# Editing a minibinder against an MmcQ/YjbR family protein

The target was an MmcQ/YjbR family DNA-binding protein from Actinomycetes.

Target sequence: MTTRDRLRAFALSLPEATEDFPWGESAIKVNGKVFVFLGPERASGPRRATVKLDESHGHALSIEGAEPTGYGLGSSGWVTLPLRAPGVALDLLRDWVEESYRIVAPNRLVAELDARSG

Starting binder sequence: QKIEEKVIKEIKEMYEKMEKFLKAFKDDDNDEDNKEQIKLIETYFIKKVKKKIKKALKELKKEEKKQ

Predicted complex (target, then binder):
Amino acid sequence: MTTRDRLRAFALSLPEATEDFPWGESAIKVNGKVFVFLGPERASGPRRATVKLDESHGHALSIEGAEPTGYGLGSSGWVTLPLRAPGVALDLLRDWVEESYRIVAPNRLVAELDARSG
Amino acid sequence: QKIEEKVIKEIKEMYEKMEKFLKAFKDDDNDEDNKEQIKLIETYFIKKVKKKIKKALKELKKEEKKQ
């Protein structure tokens, strides 16, 4: 399984996460709101993901090839980054997907996620 | 012309999928999170359409040179 496949599976394991394809590319949502874009299933270039970060925002932007998401979305915490880069590991990407989820999801689902700890 | 027809069809399909996605949002236009989400979706859609059009224009230029 690719890094993208593993990250997709992790995102979909979060409480009430669902996948949608608003223009044929994967967007994963909670309570109707996107918390991660994974893009097309097939790509001719490097695989990327877009997440909303707060605590980890600066770290994510330090990654080679990472950029704030355009049109002012970067100032709201949205970052687009490559899935393969120095300092990028699957565990780190999972942490950032979870952080994005915690920012976007309603409090009751974050509490459900916290109850899974152990 | 075949390139043009293909690109128009693909853009129409992308637009229809985006419209269905946006309709799935709750009917609360005062929700700041919903406004940010709509902006995010539209921004990504516009970027993808622009990239597709740019690629199609390059292909049309190459076809004209072959003639």
């Amino acid at each position: 399984m690719t890094t993208r496949d593993r990250l997709r599976a992790f995102a979909l394991s979060l409480p009430e996460a669902t996948e949608d394809f608003p223009w044929g590319e994967s967007a994963i949502k909670v309570n109707g709101k996107v918390f991660v874009f994974l893009g097309p299933e097939r790509a001719s270039g490097p695989r990327r993901a877009t997440v909303k970060l707060d605590e980890s925002h600066g770290h994510a932007l330090s990654i080679e090839g990472a950029e704030p998401t355009g049109y002012g979305l970067g100032s709201s915490g949205w970052v687009t980054l490559p899935l393969r880069a120095p300092g990028v590991a699957l565990d780190l990407l999972r942490d950032w997907v979870e952080e994005s989820y915690r920012i976007v999801a309603p409090n009751r689902l974050v509490a459900e996620l916290d109850a899974r700890s152990g | 012309q075949k390139i043009e027809e293909k690109v128009i069809k693909e853009i129409k399909e992308m637009y229809e999928k985006m419209e269905k996605f946006l309709k799935a949002f709750k009917d609360d236009d005062n929700d700041e999170d919903n406004k940010e989400q709509i902006k995010l979706i539209e921004t990504y859609f516009i970027k993808k359409v622009k990239k597709k059009i740019k690629k199609a224009l390059k292909e049309l230029k190459k076809e004209e040179k072959k003639q």

Every structure and effect described here came from computational prediction rather than measurement.

## Round 1: Y44K

The first edit replaced Y44, in the binder's second helix, with lysine. The starting design could not be placed reliably on the target, so the tyrosine had no assignable contacts.

The modelled interaction became stronger, and Y44K was kept. The lysine lay against target W23, F37 and T50 and hydrogen-bonded to T50. Its flexible hydrocarbon stem and polar tip probably suited this mix of aromatic and hydroxyl groups better than a rigid ring did.

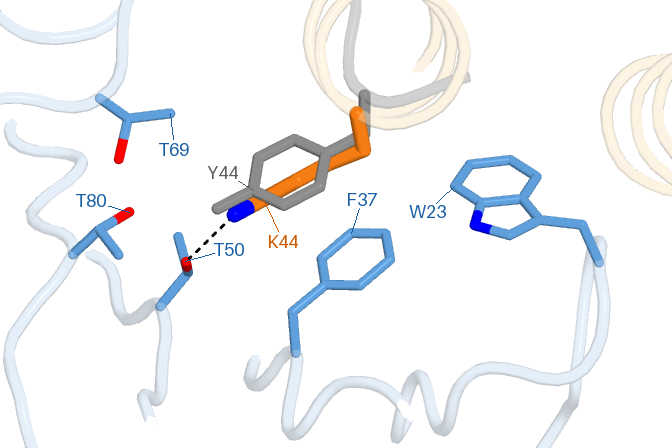
Y44K beside target W23, F37, T50, T69 and T80, with the old side chain in gray, the new one in orange and target residues in blue. Only one of the repeated predictions is pictured each time, with dashes for its possible hydrogen bonds; the description keeps to bonds found in a majority of the models.

## Round 2: K17Q and T43Y

K17, in the binder's first helix, rested on target P22 and W23 and was changed to glutamine. T43, in the second helix, touched target Y71 and L73 and became tyrosine.

Together they strengthened the modelled interaction, and both were carried forward. Q17 hydrogen-bonded to the backbone of target W23, while Y43 covered target T69, G70, Y71 and L73. Binder K48 replaced K44 against target W23, and binder M18 lost a backbone hydrogen bond to target P22. The glutamine's bond or the ring's broader coverage could each have explained the gain.

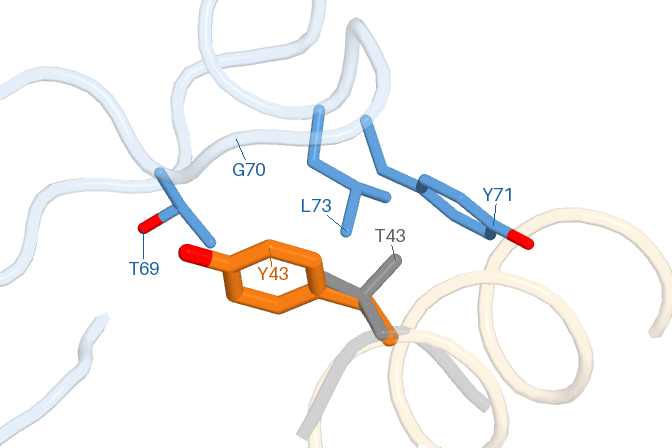
T43Y with target T69, G70, Y71 and L73.

## Round 3: Q17I and Q37A

Two binder glutamines received nonpolar replacements. Q17 had hydrogen-bonded to the backbone of target W23. Q37, in the second helix, had lain against target K33 and V34 and bonded to the V34 backbone.

The modelled interaction was far weaker, and the edits were dropped. The binder no longer had a reliable placement. Neither isoleucine nor alanine can form a side-chain hydrogen bond, so the loss of one or both backbone anchors was a likely cause.

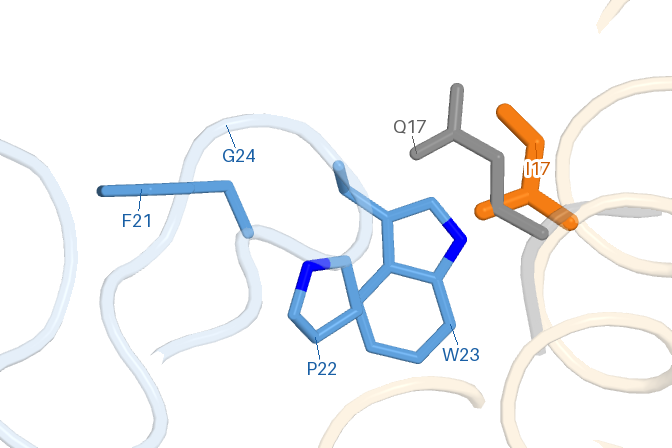
Q17I with target F21, P22, W23 and G24.

## Round 4: F21M, D33S and L40Y

In the binder's first helix, F21 had touched target D20, P22, A27, K29 and V34. In the second, D33 had formed a salt bridge with target K33, and L40 had sat against target V34, L73 and W78.

Changing all three weakened the modelled interaction, so none was kept. M21 reached only target P22, S33 made a hydrogen bond in place of the salt bridge, and Y40 shifted to target F37, T69 and L73. Several neighbouring contacts also rearranged. Losing the charge pair or the leucine's fit may have mattered, but the effects could not be separated.

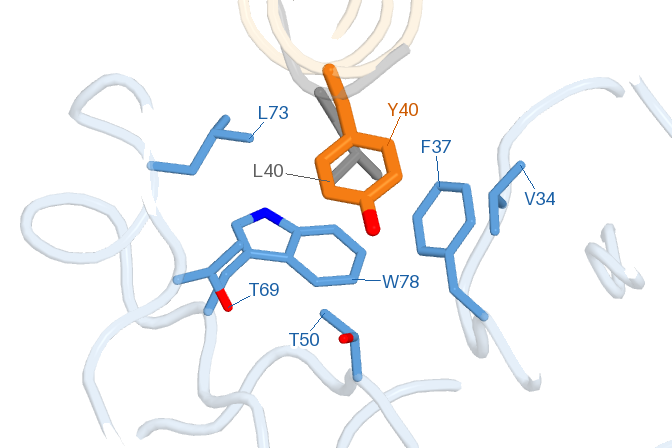
L40Y among target V34, F37, T50, T69, L73 and W78.

## Round 5: K39Y

Tyrosine replaced binder K39, a second-helix residue that lay along target Y71 and L73 and hydrogen-bonded to the Y71 backbone.

The modelled interaction was essentially unchanged, and lysine stayed. Y39 touched only target L73, which suggested that the lysine's hydrogen bond contributed little or that the ring made up for it.

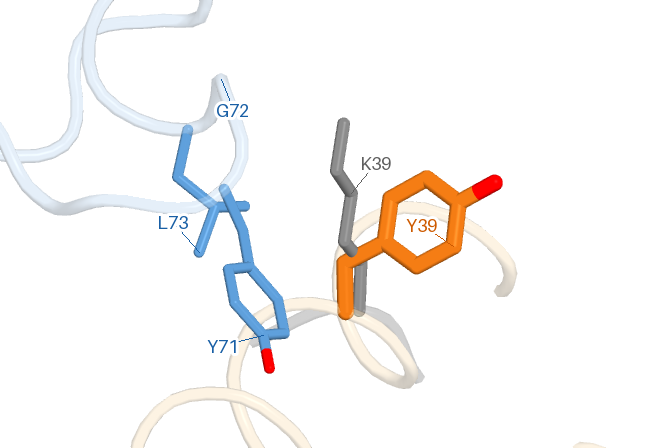
K39Y near target Y71, G72 and L73.

## Round 6: Q37L and E42M

Binder Q37, which contacted target K33 and V34 and bonded to the V34 backbone, became leucine. E42, farther along the same helix and only grazing target Y71, became methionine.

This pair greatly weakened the modelled interaction and was discarded. No dependable arrangement of the complex emerged. Since E42 had made so little contact, suspicion fell on removal of the Q37 amide, a change shared with round 3.

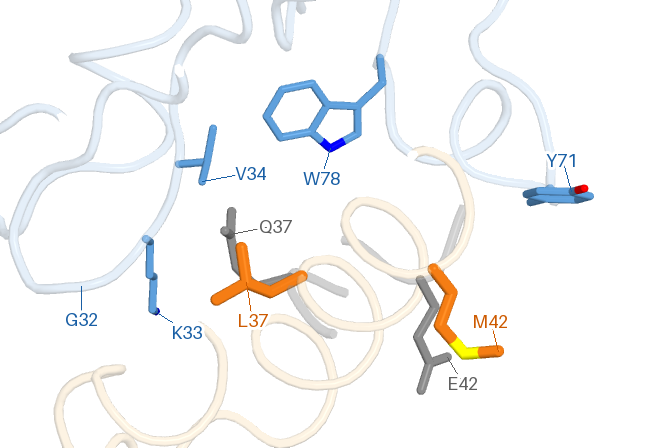
Q37L and E42M with target G32, K33, V34, Y71 and W78.

## Round 7: M18I and K39F

M18, in the binder's first helix, had leaned on target W23 and was changed to isoleucine. Phenylalanine replaced K39, the partner of target Y71 and L73.

The result was a weaker modelled interaction, and the best design so far stood. I18 still met target W23, but F39 only brushed target L73. Binder F25 lost contact with target G32 and K33, while binder K44 regained target W23. Because another aromatic residue had been tolerated at position 39, the branched isoleucine was a plausible cause, though it was not tested alone.

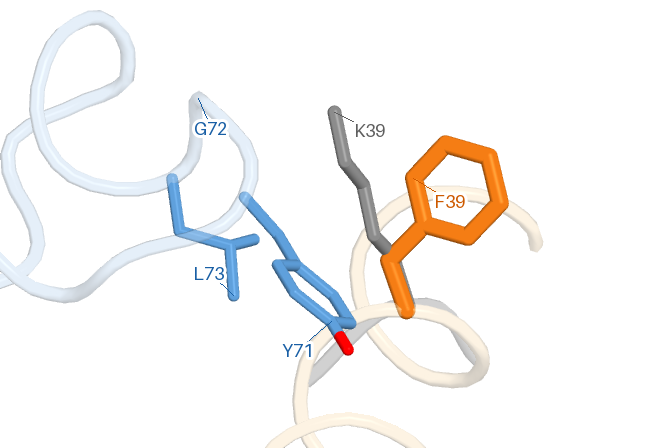
K39F near target Y71, G72 and L73.

## Round 8: K39R and Y43F

Two conservative edits faced the same part of the target. Binder K39 had contacted target Y71 and L73, and binder Y43 had covered those residues along with T69 and G70.

Little changed in the modelled interaction, and neither edit was adopted. R39 kept the lysine's packing without its hydrogen bond to the target backbone, and F43 kept the tyrosine's partners. The ring at position 43 therefore seemed more important than its hydroxyl.

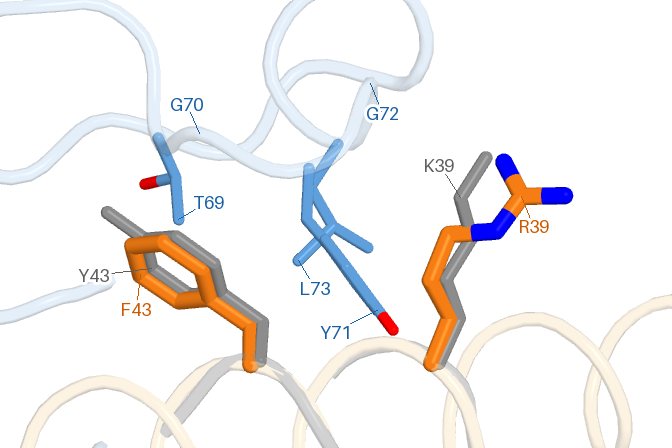
Y43F and K39R with target T69, G70, Y71, G72 and L73.

## Round 9: N34S

Binder N34, early in the second helix and in marginal contact with target K33, was shortened to serine.

The modelled interaction held steady, and the edit was set aside. S34 touched the same lysine just as lightly, as might be expected at the edge of an interface.

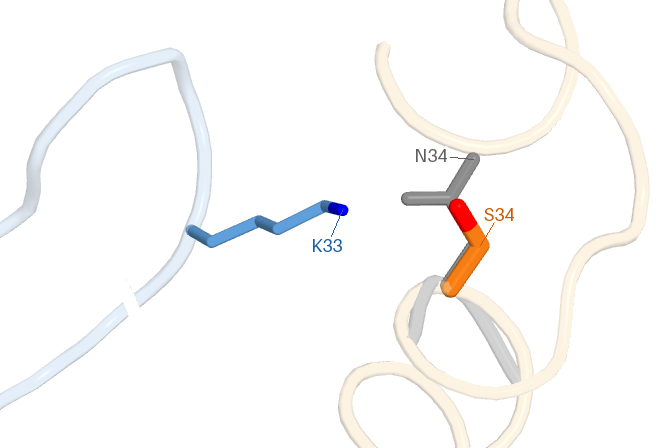
N34S beside target K33.

## Round 10: N34D

The same asparagine, at the fringe of target K33, was next changed to the negatively charged aspartate.

Again the modelled interaction stayed about the same, and N34 remained. D34 formed a salt bridge with target K33, while binder F25 lost contact with target G32. The added charge pair may have been worth little because binder D33 already paired with that lysine.

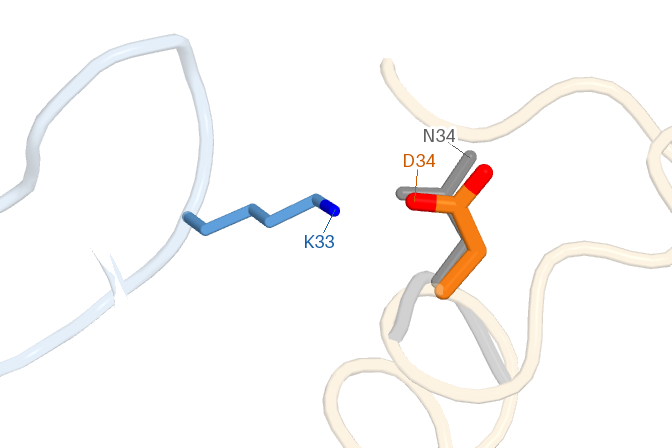
N34D beside target K33.

## Round 11: Q37L, E42I and Y43V

Three residues of the binder's second helix became aliphatic. Q37 had bonded to the backbone of target V34, E42 had skimmed target Y71, and Y43 had spread over target T69, G70, Y71 and L73.

A much weaker modelled interaction followed, with no reliable placement, and the edits were rejected. As in rounds 3 and 6, the loss of Q37 was a likely cause, although removing the ring at position 43 could have added to it.

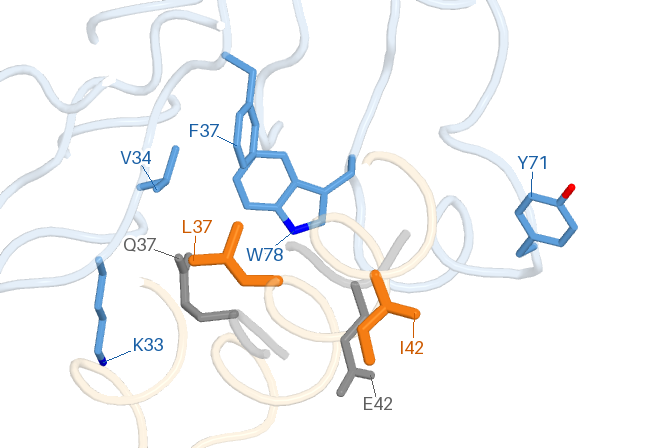
Q37L and E42I with target K33, V34, F37, Y71 and W78.

## Round 12: F21L

Leucine replaced binder F21, whose ring had contacted target D20, P22, A27, K29 and V34.

The modelled interaction grew stronger, making this the best design so far. L21 touched only target D20 and P22, and binder K48 lost a salt bridge to target E25. These reduced contacts did not explain the gain. One possibility was that the more compact leucine let the helix settle more comfortably against the target loop.

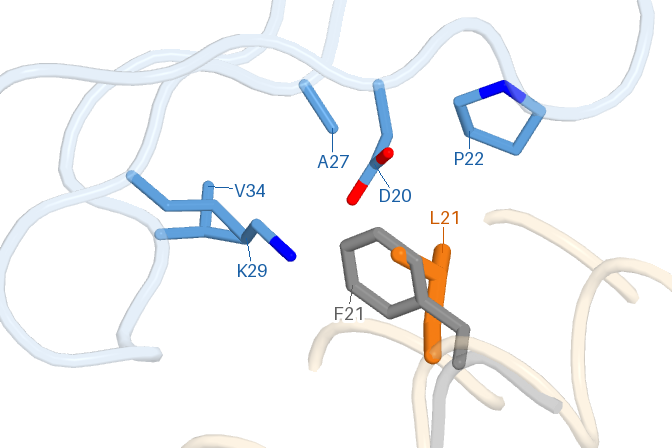
F21L with target D20, P22, A27, K29 and V34.

## Round 13: I46M

Binder I46, in the second helix, scarcely reached target Y71 and was exchanged for the longer methionine.

There was no appreciable change in the modelled interaction, so isoleucine was retained. M46 made fuller contact with target Y71, but extra packing at this margin apparently added little.

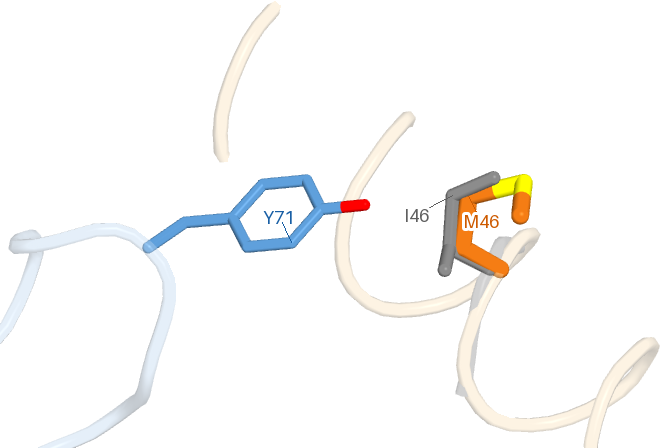
I46M beside target Y71.

## Round 14: L21W, E42Q and K48E

Binder L21, against target D20 and P22, was enlarged to tryptophan. In the second helix, E42, lightly touching target Y71, lost its charge, and K48, resting on target W23, had its charge reversed.

The modelled interaction weakened, and all three edits were dropped. W21 extended to target A27 and V34, Q42 remained marginal, and binder D31 gained a salt bridge with target K33. E48 still met target W23 but sat close to the like-charged target E25. Repulsion there, or the return of a bulky ring at position 21, could have outweighed the added contacts.

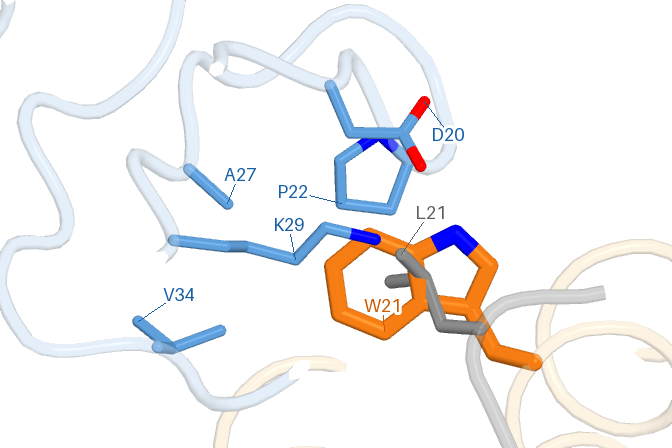
L21W with target D20, P22, A27, K29 and V34.

## Round 15: I46A

Binder I46, with its glancing contact to target Y71, was trimmed to alanine.

This left the modelled interaction much as it was, and the edit was not kept. A46 also just brushed that tyrosine. With methionine and alanine both tolerated, side-chain size appeared to matter little here.

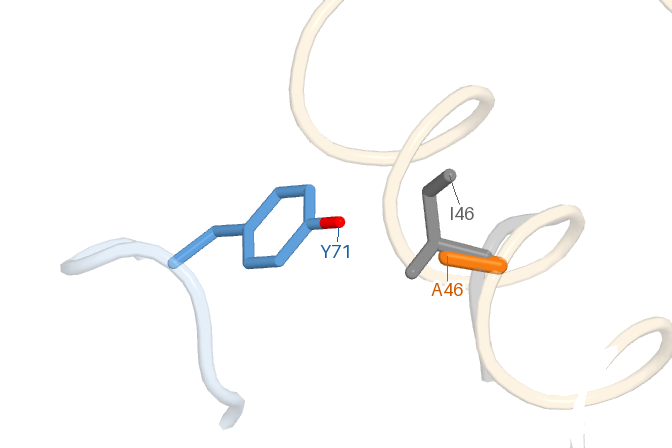
I46A beside target Y71.

## Round 16: Q37V

Valine replaced binder Q37, which lay against target K33 and V34 and hydrogen-bonded to the V34 backbone.

The modelled interaction became far weaker, and glutamine stayed. This edit alone was enough to leave the binder without a reliable placement. Valine lacks both the reach and the amide of glutamine and is less suited to a helix. Designs carrying the helix-friendly alanine or leucine here had fared similarly, so the missing hydrogen bond was the likeliest common explanation.

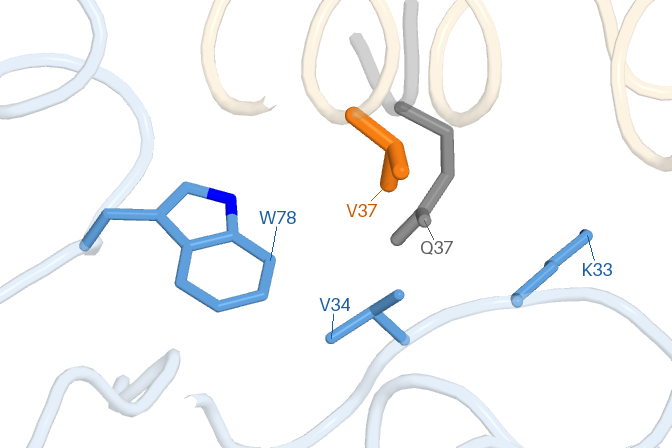
Q37V with target K33, V34 and W78.

## Round 17: E19L, A24P and K48A

Binder E19, in the first helix, and A24, in the connecting loop, had no consistent target contacts and became leucine and proline. K48, which lay on target W23, became alanine.

The combination gave a stronger modelled interaction and was carried forward. L19 still had no steady partner, P24 rested on target G32, and A48 kept contact with target W23. Binder K20 also gained a salt bridge to target D20. Proline may have stiffened the loop in a useful shape, and alanine may have supported the helix, but no single edit could be credited.

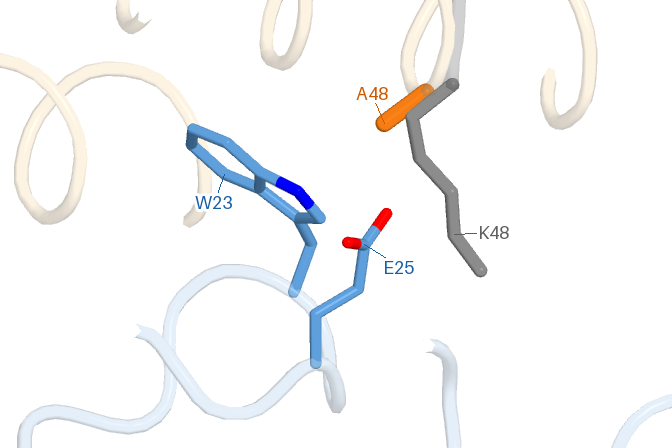
K48A near target W23 and E25.

## Round 18: K51R

Arginine replaced binder K51, a second-helix residue with no persistent contact to the target.

The modelled interaction was neither clearly stronger nor weaker, and lysine was retained. R51 formed a salt bridge with target E25. Such peripheral charge pairs compete with water, which may explain why this one brought no evident benefit.

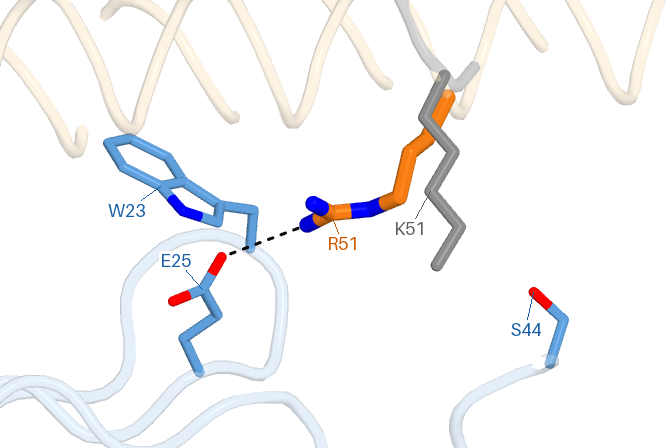
K51R near target W23, E25 and S44.

## The final design

The best design overall came from round 17 and carried K17Q, E19L, F21L, A24P, T43Y, Y44K and K48A. Its modelled interaction was far stronger than that of the starting design, and its interface was predicted with confidence.

Final binder sequence: QKIEEKVIKEIKEMYEQMLKLLKPFKDDDNDEDNKEQIKLIEYKFIKAVKKKIKKALKELKKEEKKQ

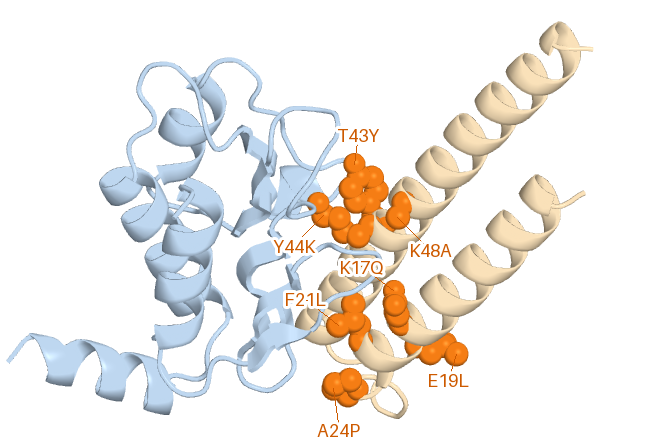
The whole final complex, with the target in pale blue, the binder in pale orange and side chains that differ from the start as orange spheres.

## What the predictions favored

The clearest preference was for glutamine at binder position 37, where its amide reached the backbone of target V34. On the same helix, the predictions favored lysine over tyrosine at position 44, against target F37 and T50. They accepted either tyrosine or phenylalanine at position 43, across target T69, G70, Y71 and L73. Binder L40 sat among the hydrophobic target residues V34, F37, L73 and W78, while binder D33 and E36 paired with target K33 and K52, respectively, although none of these three was tested alone.

On the first helix, leucine was preferred to phenylalanine at position 21, beside target D20 and P22. Binder Q17 bonded to the backbone of target W23, a residue also surrounded by the nonpolar binder residues M14, M18, F45 and A48. In the binder's loop, P24 and F25 met target G32 and K33. The support for Q17, P24 and A48 came only from combined edits.

Above all, the predictions argued against a nonpolar residue at binder position 37. Less directly, they discouraged tryptophan at 21, isoleucine at 18, tyrosine at 40 and a negative charge at 48, near target E25. Extra salt bridges or packing at binder positions 34, 46 and 51 made little difference, so a larger set of contacts did not by itself mean a stronger modelled interaction.